Interviewer: What is the target, and where does the binder sit?

Designer: It is a MerR family transcriptional regulator from Actinomycetes, possibly a single domain of it. The site is a mostly helical surface, with aromatic and other nonpolar side chains bordered by arginines. Every structure and binding effect here is a computed estimate, plausible but unmeasured.

Interviewer: The target sequence is: MTEGDPLTPIRTVSEHFAVPISTLHYWERRGLISPRRQAGQRFYDADQLYRVALIKMWRTTGRIGIPEIARMLGAPGWQDTIAEQLSQLEEQLAALTAAHSYLTRLSNCRQSTPERCPEFRASVDLG

The starting minibinder, 92 residues long, is: NELDSVEPDEKERFGDAIKFYRRQKKKGKGFDYNLDSEKEAKDFLREFLRNQFKVFGIEESDVEEEAKINFPSFKIRYKAFKAAGGSPDDDQ

This is the structural model for those sequences.
């Protein structure tokens, strides 16, 4: 007697991807994944394993929100959603770069109080 | 019961919830959930789920439903924990 089709039980999926079972259940309820049911247990075929990996990477590394992931998986044009996320990340990067540059200039100040720093005073518009 | 058939790691998740409770209580930031109260146990579970989902995200509008789905298993396991002499306030 050989084992059945290559189906992975949910606990193995959770351990392999380091994704809590409660998260996998939530993704299923949101329609992001569709594991098979056998005798009341959840099993993942290869396509669903790749989908778990994709959702994990989009959420964690891509920083894409759950509603956007659901739309990307359910409709054509997912590349436009990625482009929008890239634009948002570029705006955040620009803001962080400006903050880093500003504070770097201030950190070189040798005045006894920060409000006397020329770098700070030059950045203030008092009218 | 569907919880028994689909929750293979409920014991581990319960342990994580108790660890979270203890960590929050130790921080002394006004963390004051009486887990013997059904209402306060549900409130605690919502906070625990927000913490568990922070990396993978949960819509705030879904937190209530996720807590509703998870509460029966939590309630059963908490009763067994107490019957075995456990206390959420014990320092581990």
């Amino acid at each position: 007697m050989t084992e059945g089709d290559p189906l992975t039980p949910i606990r193995t999926v959770s351990e392999h991807f380091a994704v809590p079972i409660s998260t996998l259940h939530y993704w299923e309820r949101r329609g992001l994944i569709s594991p098979r049911r056998q005798a009341g247990q959840r099993f993942y075929d290869a396509d669903q394993l790749y989908r778990v990996a994709l959702i994990k990477m989009w959420r964690t590394t891509g920083r894409i929100g759950i509603p956007e992931i659901a739309r990307m998986l359910g409709a054509p044009g997912w590349q436009d959603t990625i482009a929008e996320q890239l634009s948002q990340l570029e705006e955040q990067l620009a803001a962080l770069t400006a903050a880093h540059s500003y504070l770097t200039r201030l950190s070189n100040c040798r005045q006894s109080t920060p409000e006397r720093c020329p770098e700070f005073r030059a950045s203030v518009d008092l009218g | 019961n569907e919880l028994d058939s689909v929750e293979p790691d409920e014991k581990e998740r319960f342990g994580d919830a108790i660890k979270f409770y203890r960590r929050q209580k130790k921080k002394g930031k006004g963390f004051d959930y009486n887990l013997d109260s059904e209402k306060e146990a549900k409130d605690f579970l919502r906070e625990f789920l927000r913490n568990q989902f922070k990396v993978f995200g949960i819509e705030e509008s879904d937190v209530e439903e996720e807590a509703k789905i998870n509460f029966p298993s939590f309630k059963i396991r908490y009763k067994a924990f107490k019957a075995a002499g456990g206390s959420p306030d014990d320092d581990q």

What happens to binding if the first round goes with E12Y?

Designer: It is predicted to weaken, so the start remains the running best. The binder's E12, in helix 1, has no steady contact with the target, and the tyrosine variant cannot be placed reliably. The contacts do not explain the drop.

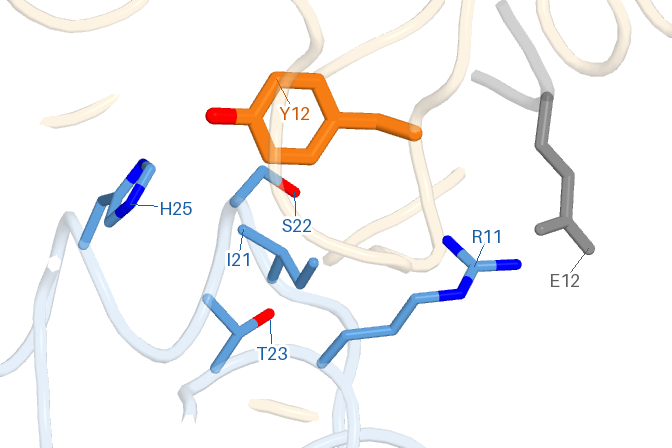
E12Y laid onto the earlier pose near target R11, I21 and H25, with the old side chain gray, the new one orange and target residues blue. Dashes in these pictures mark polar contacts in a single prediction; the text follows the consensus of the predictions, so the two can differ.

Interviewer: Does V55K hurt or help?

Designer: It hurts badly in the prediction. This loop valine only grazes target R59 and T60, and with lysine the binding arrangement becomes uncertain. A positive charge so near that arginine may be repelled.

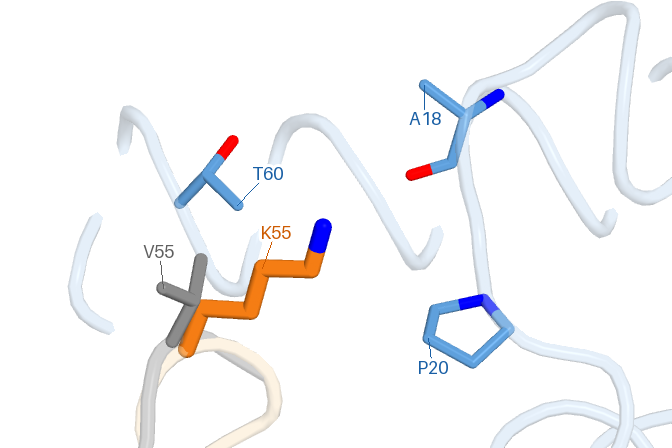
V55K laid onto the earlier pose near target A18, P20 and T60.

Interviewer: Is S5Y better, worse or a tie?

Designer: Far worse, as modelled. The loop serine has no lasting target contact, and the variant finds no dependable placement. Tyrosine is much bulkier, but no lost contact accounts for the result.

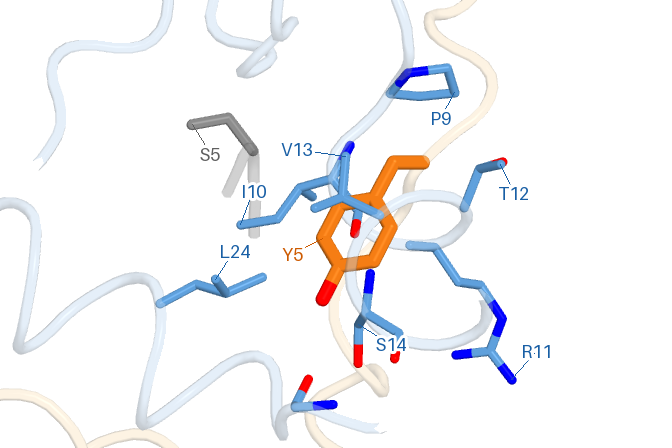
S5Y laid onto the earlier pose near target I10, R11 and S14.

Interviewer: What does E59R do to binding?

Designer: Predicted binding is roughly unchanged, so the start stays. The loop glutamate has a backbone hydrogen bond with target Y26 and rests against P67. Arginine loses both and lies near the like charge of target R30. The binder also shifts: its D9 leaves target I21, its E7 pairs with target R37, and its P8 meets target G40 and Q41. Gains and losses may cancel.

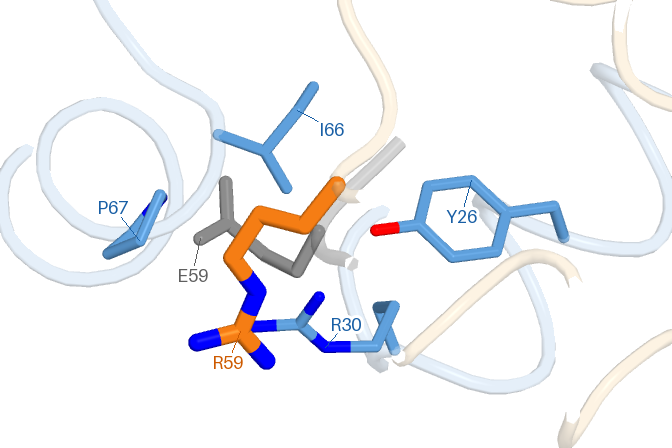
E59R beside target Y26, R30 and P67.

Interviewer: Does E59P help or hurt?

Designer: It helps predicted binding and becomes the running best. Proline gives up the glutamate's contacts and only brushes target Y26. The pose shifts again, bringing binder P8 onto target G40 and Q41 and moving binder D9 from target I21 to I10. Proline restricts the backbone, so it may favor this seating without arginine's charge penalty.

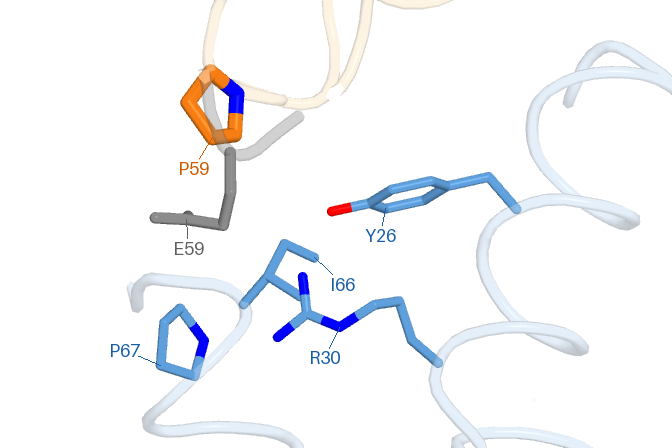
E59P beside target Y26, I66 and P67.

Interviewer: With P59 in place, how does E12Y rate?

Designer: Far worse, by prediction. In the running best, binder E12 has a salt bridge and a backbone hydrogen bond with target R11, and lies against both R11 and I21. The tyrosine variant has no trustworthy pose, and losing the charge pair may contribute.

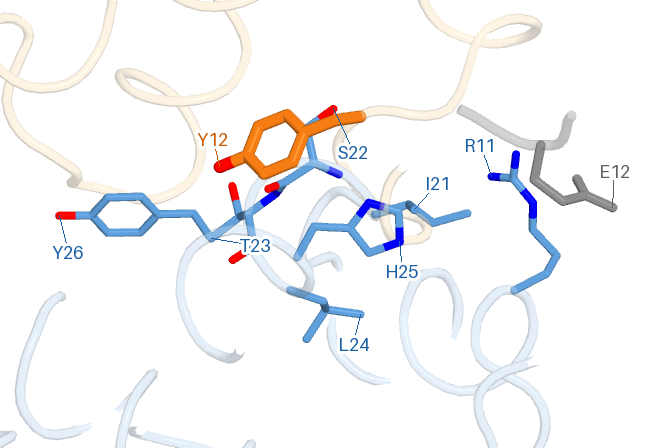
E12Y laid onto the earlier pose near target R11, I21 and S22.

Interviewer: What happens with F53T?

Designer: Binding is expected to get much weaker. F53, in the binder's helix 2, covers target S22, T23 and Y26. With threonine, no clear docking emerges, probably because a small polar side chain cannot fill the ring's space.

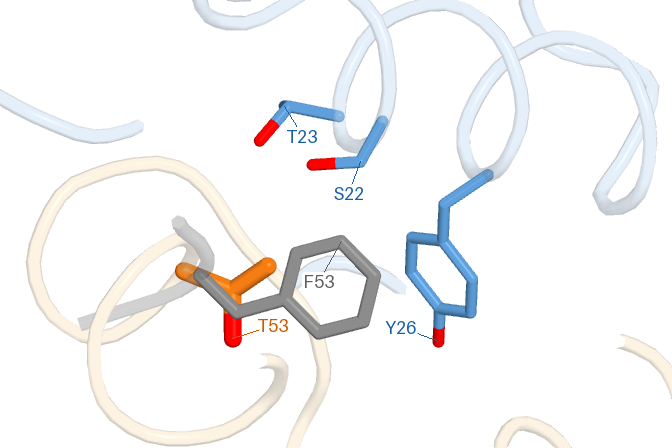
F53T beside target S22, T23 and Y26.

Interviewer: Do D62F and I69Q together hurt or help?

Designer: They hurt greatly in the model, leaving the placement unresolved. Both sit in helix 3. Binder D62 lies against target Y26, hydrogen-bonds to it and forms a salt bridge with R30, while binder I69 leans on target R29. Phenylalanine cannot make those polar bonds and glutamine is less hydrophobic than isoleucine, but neither replacement can be blamed alone.

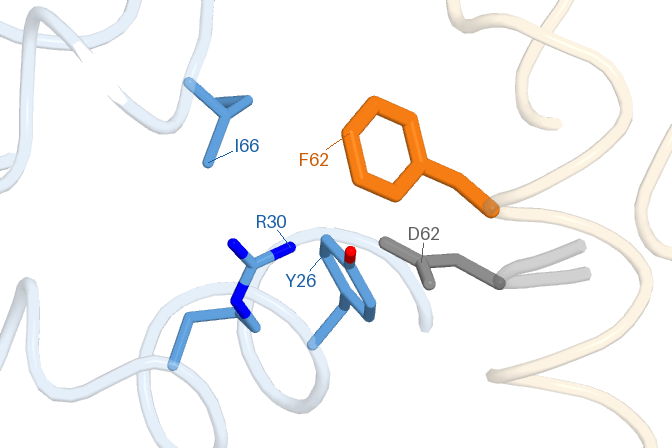
D62F beside target Y26, R30 and I66.

Interviewer: Better, worse or a tie for E66I?

Designer: The prediction is far worse. E66, also in helix 3, rests against target Y26 and R29 and forms a salt bridge with that arginine. The isoleucine variant has no reliable pose, suggesting that nonpolar bulk cannot stand in for the acid.

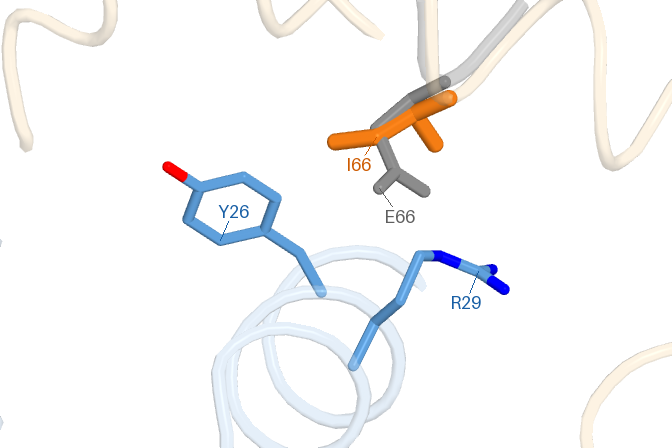
E66I laid onto the earlier pose near target Y26 and R29.

Interviewer: What if this round goes with R13I?

Designer: Predicted binding improves, and I13 joins P59 in the running best. The helix 1 arginine contacts target S22 and H25, hydrogen-bonding to the histidine, but sits near the positive R29. Isoleucine lies against target I21 and H25, and binder Q52 goes from touching target S22 to hydrogen-bonding with it. Less repulsion and more nonpolar contact plausibly outweigh the lost bond.

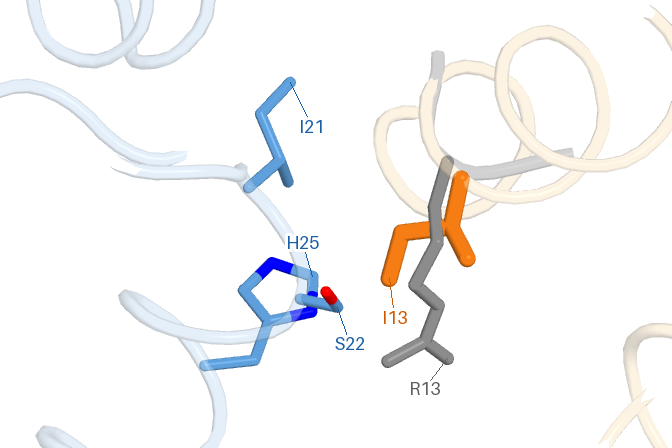
R13I beside target I21, S22 and H25.

Interviewer: Does Q52R help or hurt?

Designer: It hurts sharply, as computed. The helix 2 glutamine touches target P20, hydrogen-bonds to S22 and has a backbone hydrogen bond with T23. Arginine keeps only the P20 contact, so its longer, charged side chain seems poorly suited to that bonding geometry.

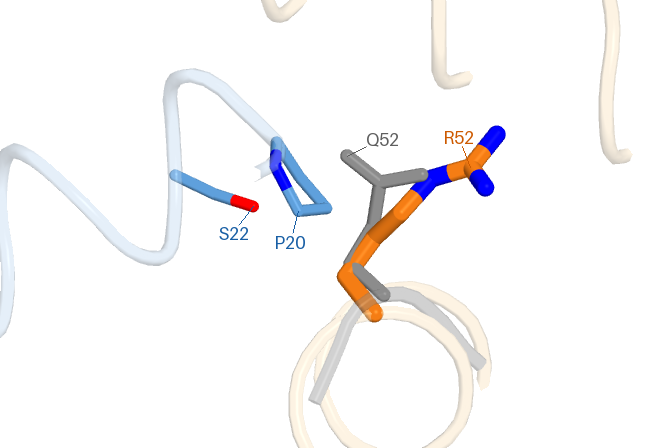
Q52R beside target P20 and S22.

Interviewer: And how does Q52L rate?

Designer: Far worse in the prediction, with no convincing placement. Leucine is close to glutamine in size, but its side chain cannot hydrogen-bond to target S22. Both replacements point to the value of a well-placed polar group here.

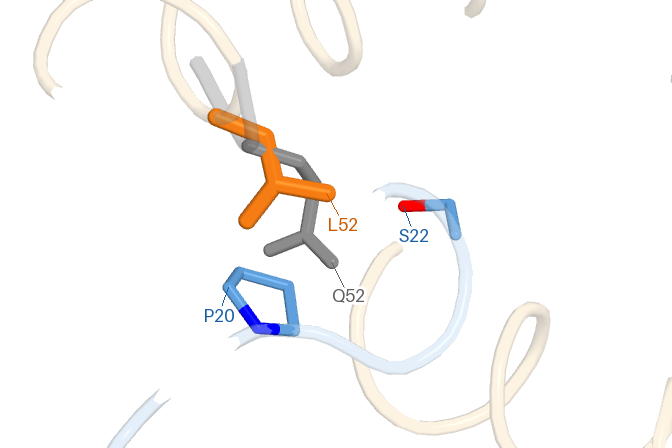
Q52L beside target P20 and S22.

Interviewer: What happens to binding with D9S?

Designer: Very little is predicted to change, and D9 stays. This helix 1 aspartate touches target I10 and Q41, forms a salt bridge with R42 and hydrogen-bonds to that arginine's backbone. Serine keeps the I10 contact and hydrogen-bonds to target H25 and R42, which may make up for the missing charge.

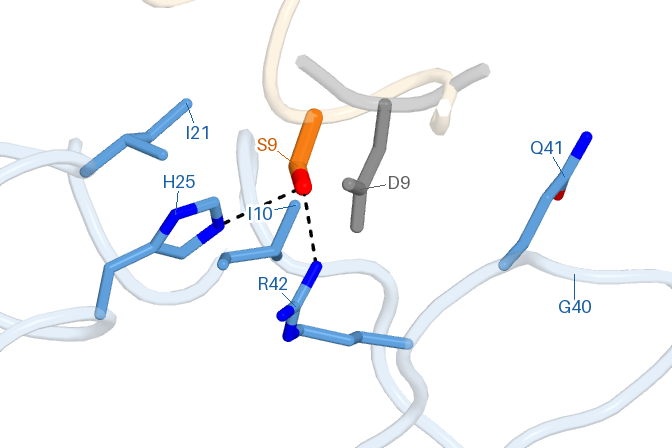
D9S beside target I10, H25, Q41 and R42.

Interviewer: Does pairing I13T with D62E hurt or help?

Designer: It hurts modelled binding severely. Where isoleucine sits against target I21 and H25, threonine only skims them and S22. At binder position 62, glutamate keeps the salt bridge to target R30 and the contact with Y26, but loses the hydrogen bond to that tyrosine. Either loss could matter, and this round cannot separate them.

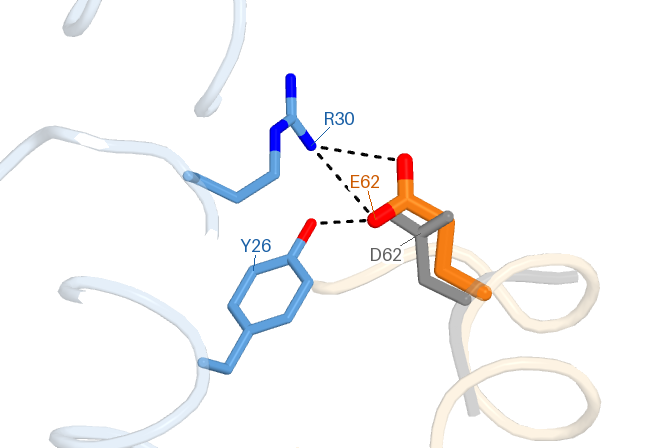
D62E beside target Y26 and R30.

Interviewer: Is E66D better, worse or a tie?

Designer: Worse, by prediction. Aspartate preserves the salt bridge with target R29 but no longer rests against Y26 or R29. It is one methylene shorter than glutamate, so reach appears to matter alongside charge.

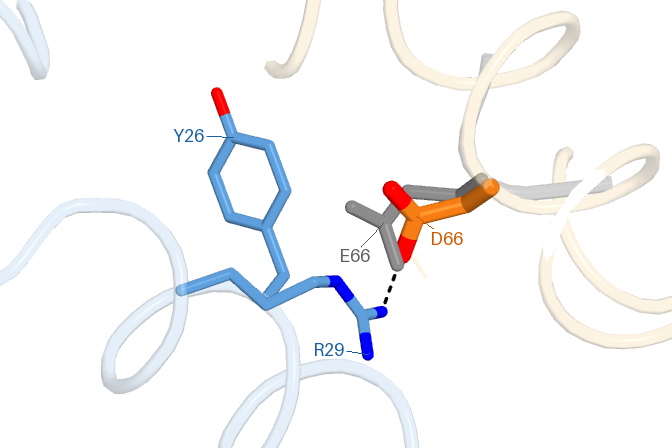
E66D beside target Y26 and R29.

Interviewer: What happens if E12Y and V55E go in together?

Designer: Binding is predicted to improve, and both enter the running best. Tyrosine trades the salt bridge with target R11 for packing against I10 and R11, while keeping contact with I21. Binder E55, like the valine, only grazes target T60, and binder F56 loses its backbone hydrogen bond with target R59.

Neither replacement earns the credit alone. E12Y by itself fares poorly in designs that still carry R13, so the neighboring I13 may help accommodate the ring. Alternatively, E55 may suit the target's positive surroundings.

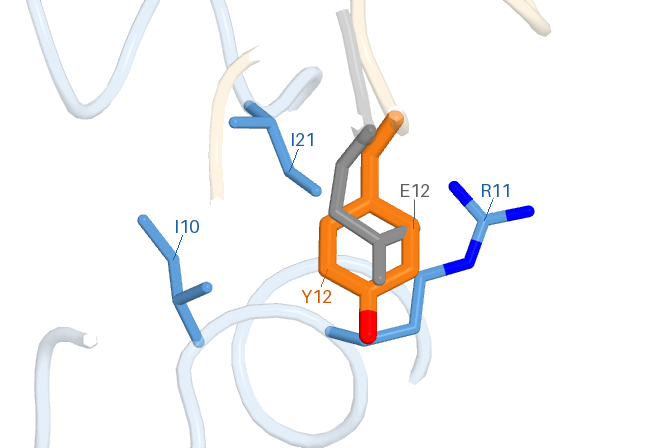
E12Y beside target I10, R11 and I21.

Interviewer: Does G57E hurt or help?

Designer: Neither, as modelled, so G57 stays. The loop glycine hardly reaches target R59. Glutamate lies against it and forms salt bridges with both R59 and R63, and binder F56 gains contact with R59 too. The cost of shedding water or losing glycine's backbone freedom may offset these gains.

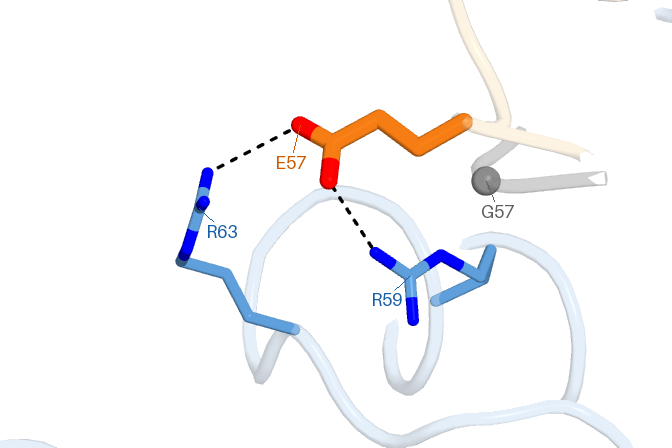
G57E beside target R59 and R63.

Interviewer: Which design is best overall?

Designer: The one carrying E12Y, R13I, V55E and E59P. It is predicted to bind far better than the start, with a confidently modelled interface. Its sequence is: NELDSVEPDEKYIFGDAIKFYRRQKKKGKGFDYNLDSEKEAKDFLREFLRNQFKEFGIPESDVEEEAKINFPSFKIRYKAFKAAGGSPDDDQ

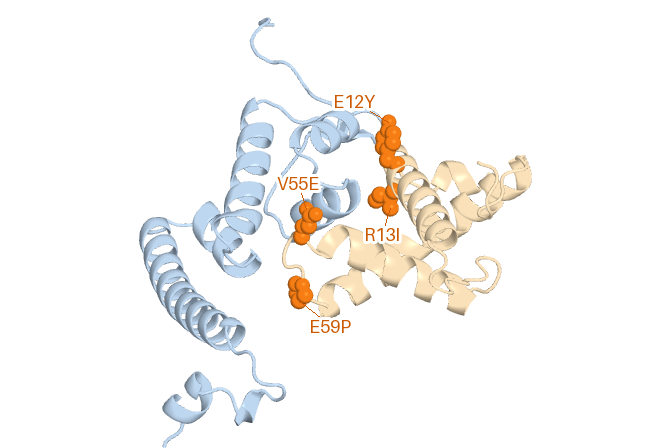
The whole final complex, with the target pale blue, the binder pale orange and side chains that differ from the start as orange spheres.

Interviewer: So what does this target want from a binder?

Designer: The predictions favor an aromatic center supported by precise polar contacts. Binder F53 covers target S22, T23 and Y26, with glutamine at 52 hydrogen-bonding to S22. Binder F56 lies against target V19, P20, T23, W27 and T60, and binder I58 against Y26, though neither position is varied.

In helix 3, they favor acids of the right length: glutamate at 66 for target Y26 and R29, and probably aspartate at 62 for Y26 and R30. Binder I69 adds contact with R29, but like D62 it is never replaced alone. In helix 1, isoleucine at 13 suits target I21 and H25, and position 9 accepts aspartate or serine. Proline is favored at loop position 59, while Y12 and E55 are supported only together, in a design with I13.

The predictions argue against shrinking F53, giving up the hydrogen bonds of Q52, shortening or neutralizing E66, and placing tyrosine at 5 or lysine at 55. Positive charge near the target's arginines calls for caution, yet extra salt bridges to them do not necessarily improve predicted binding.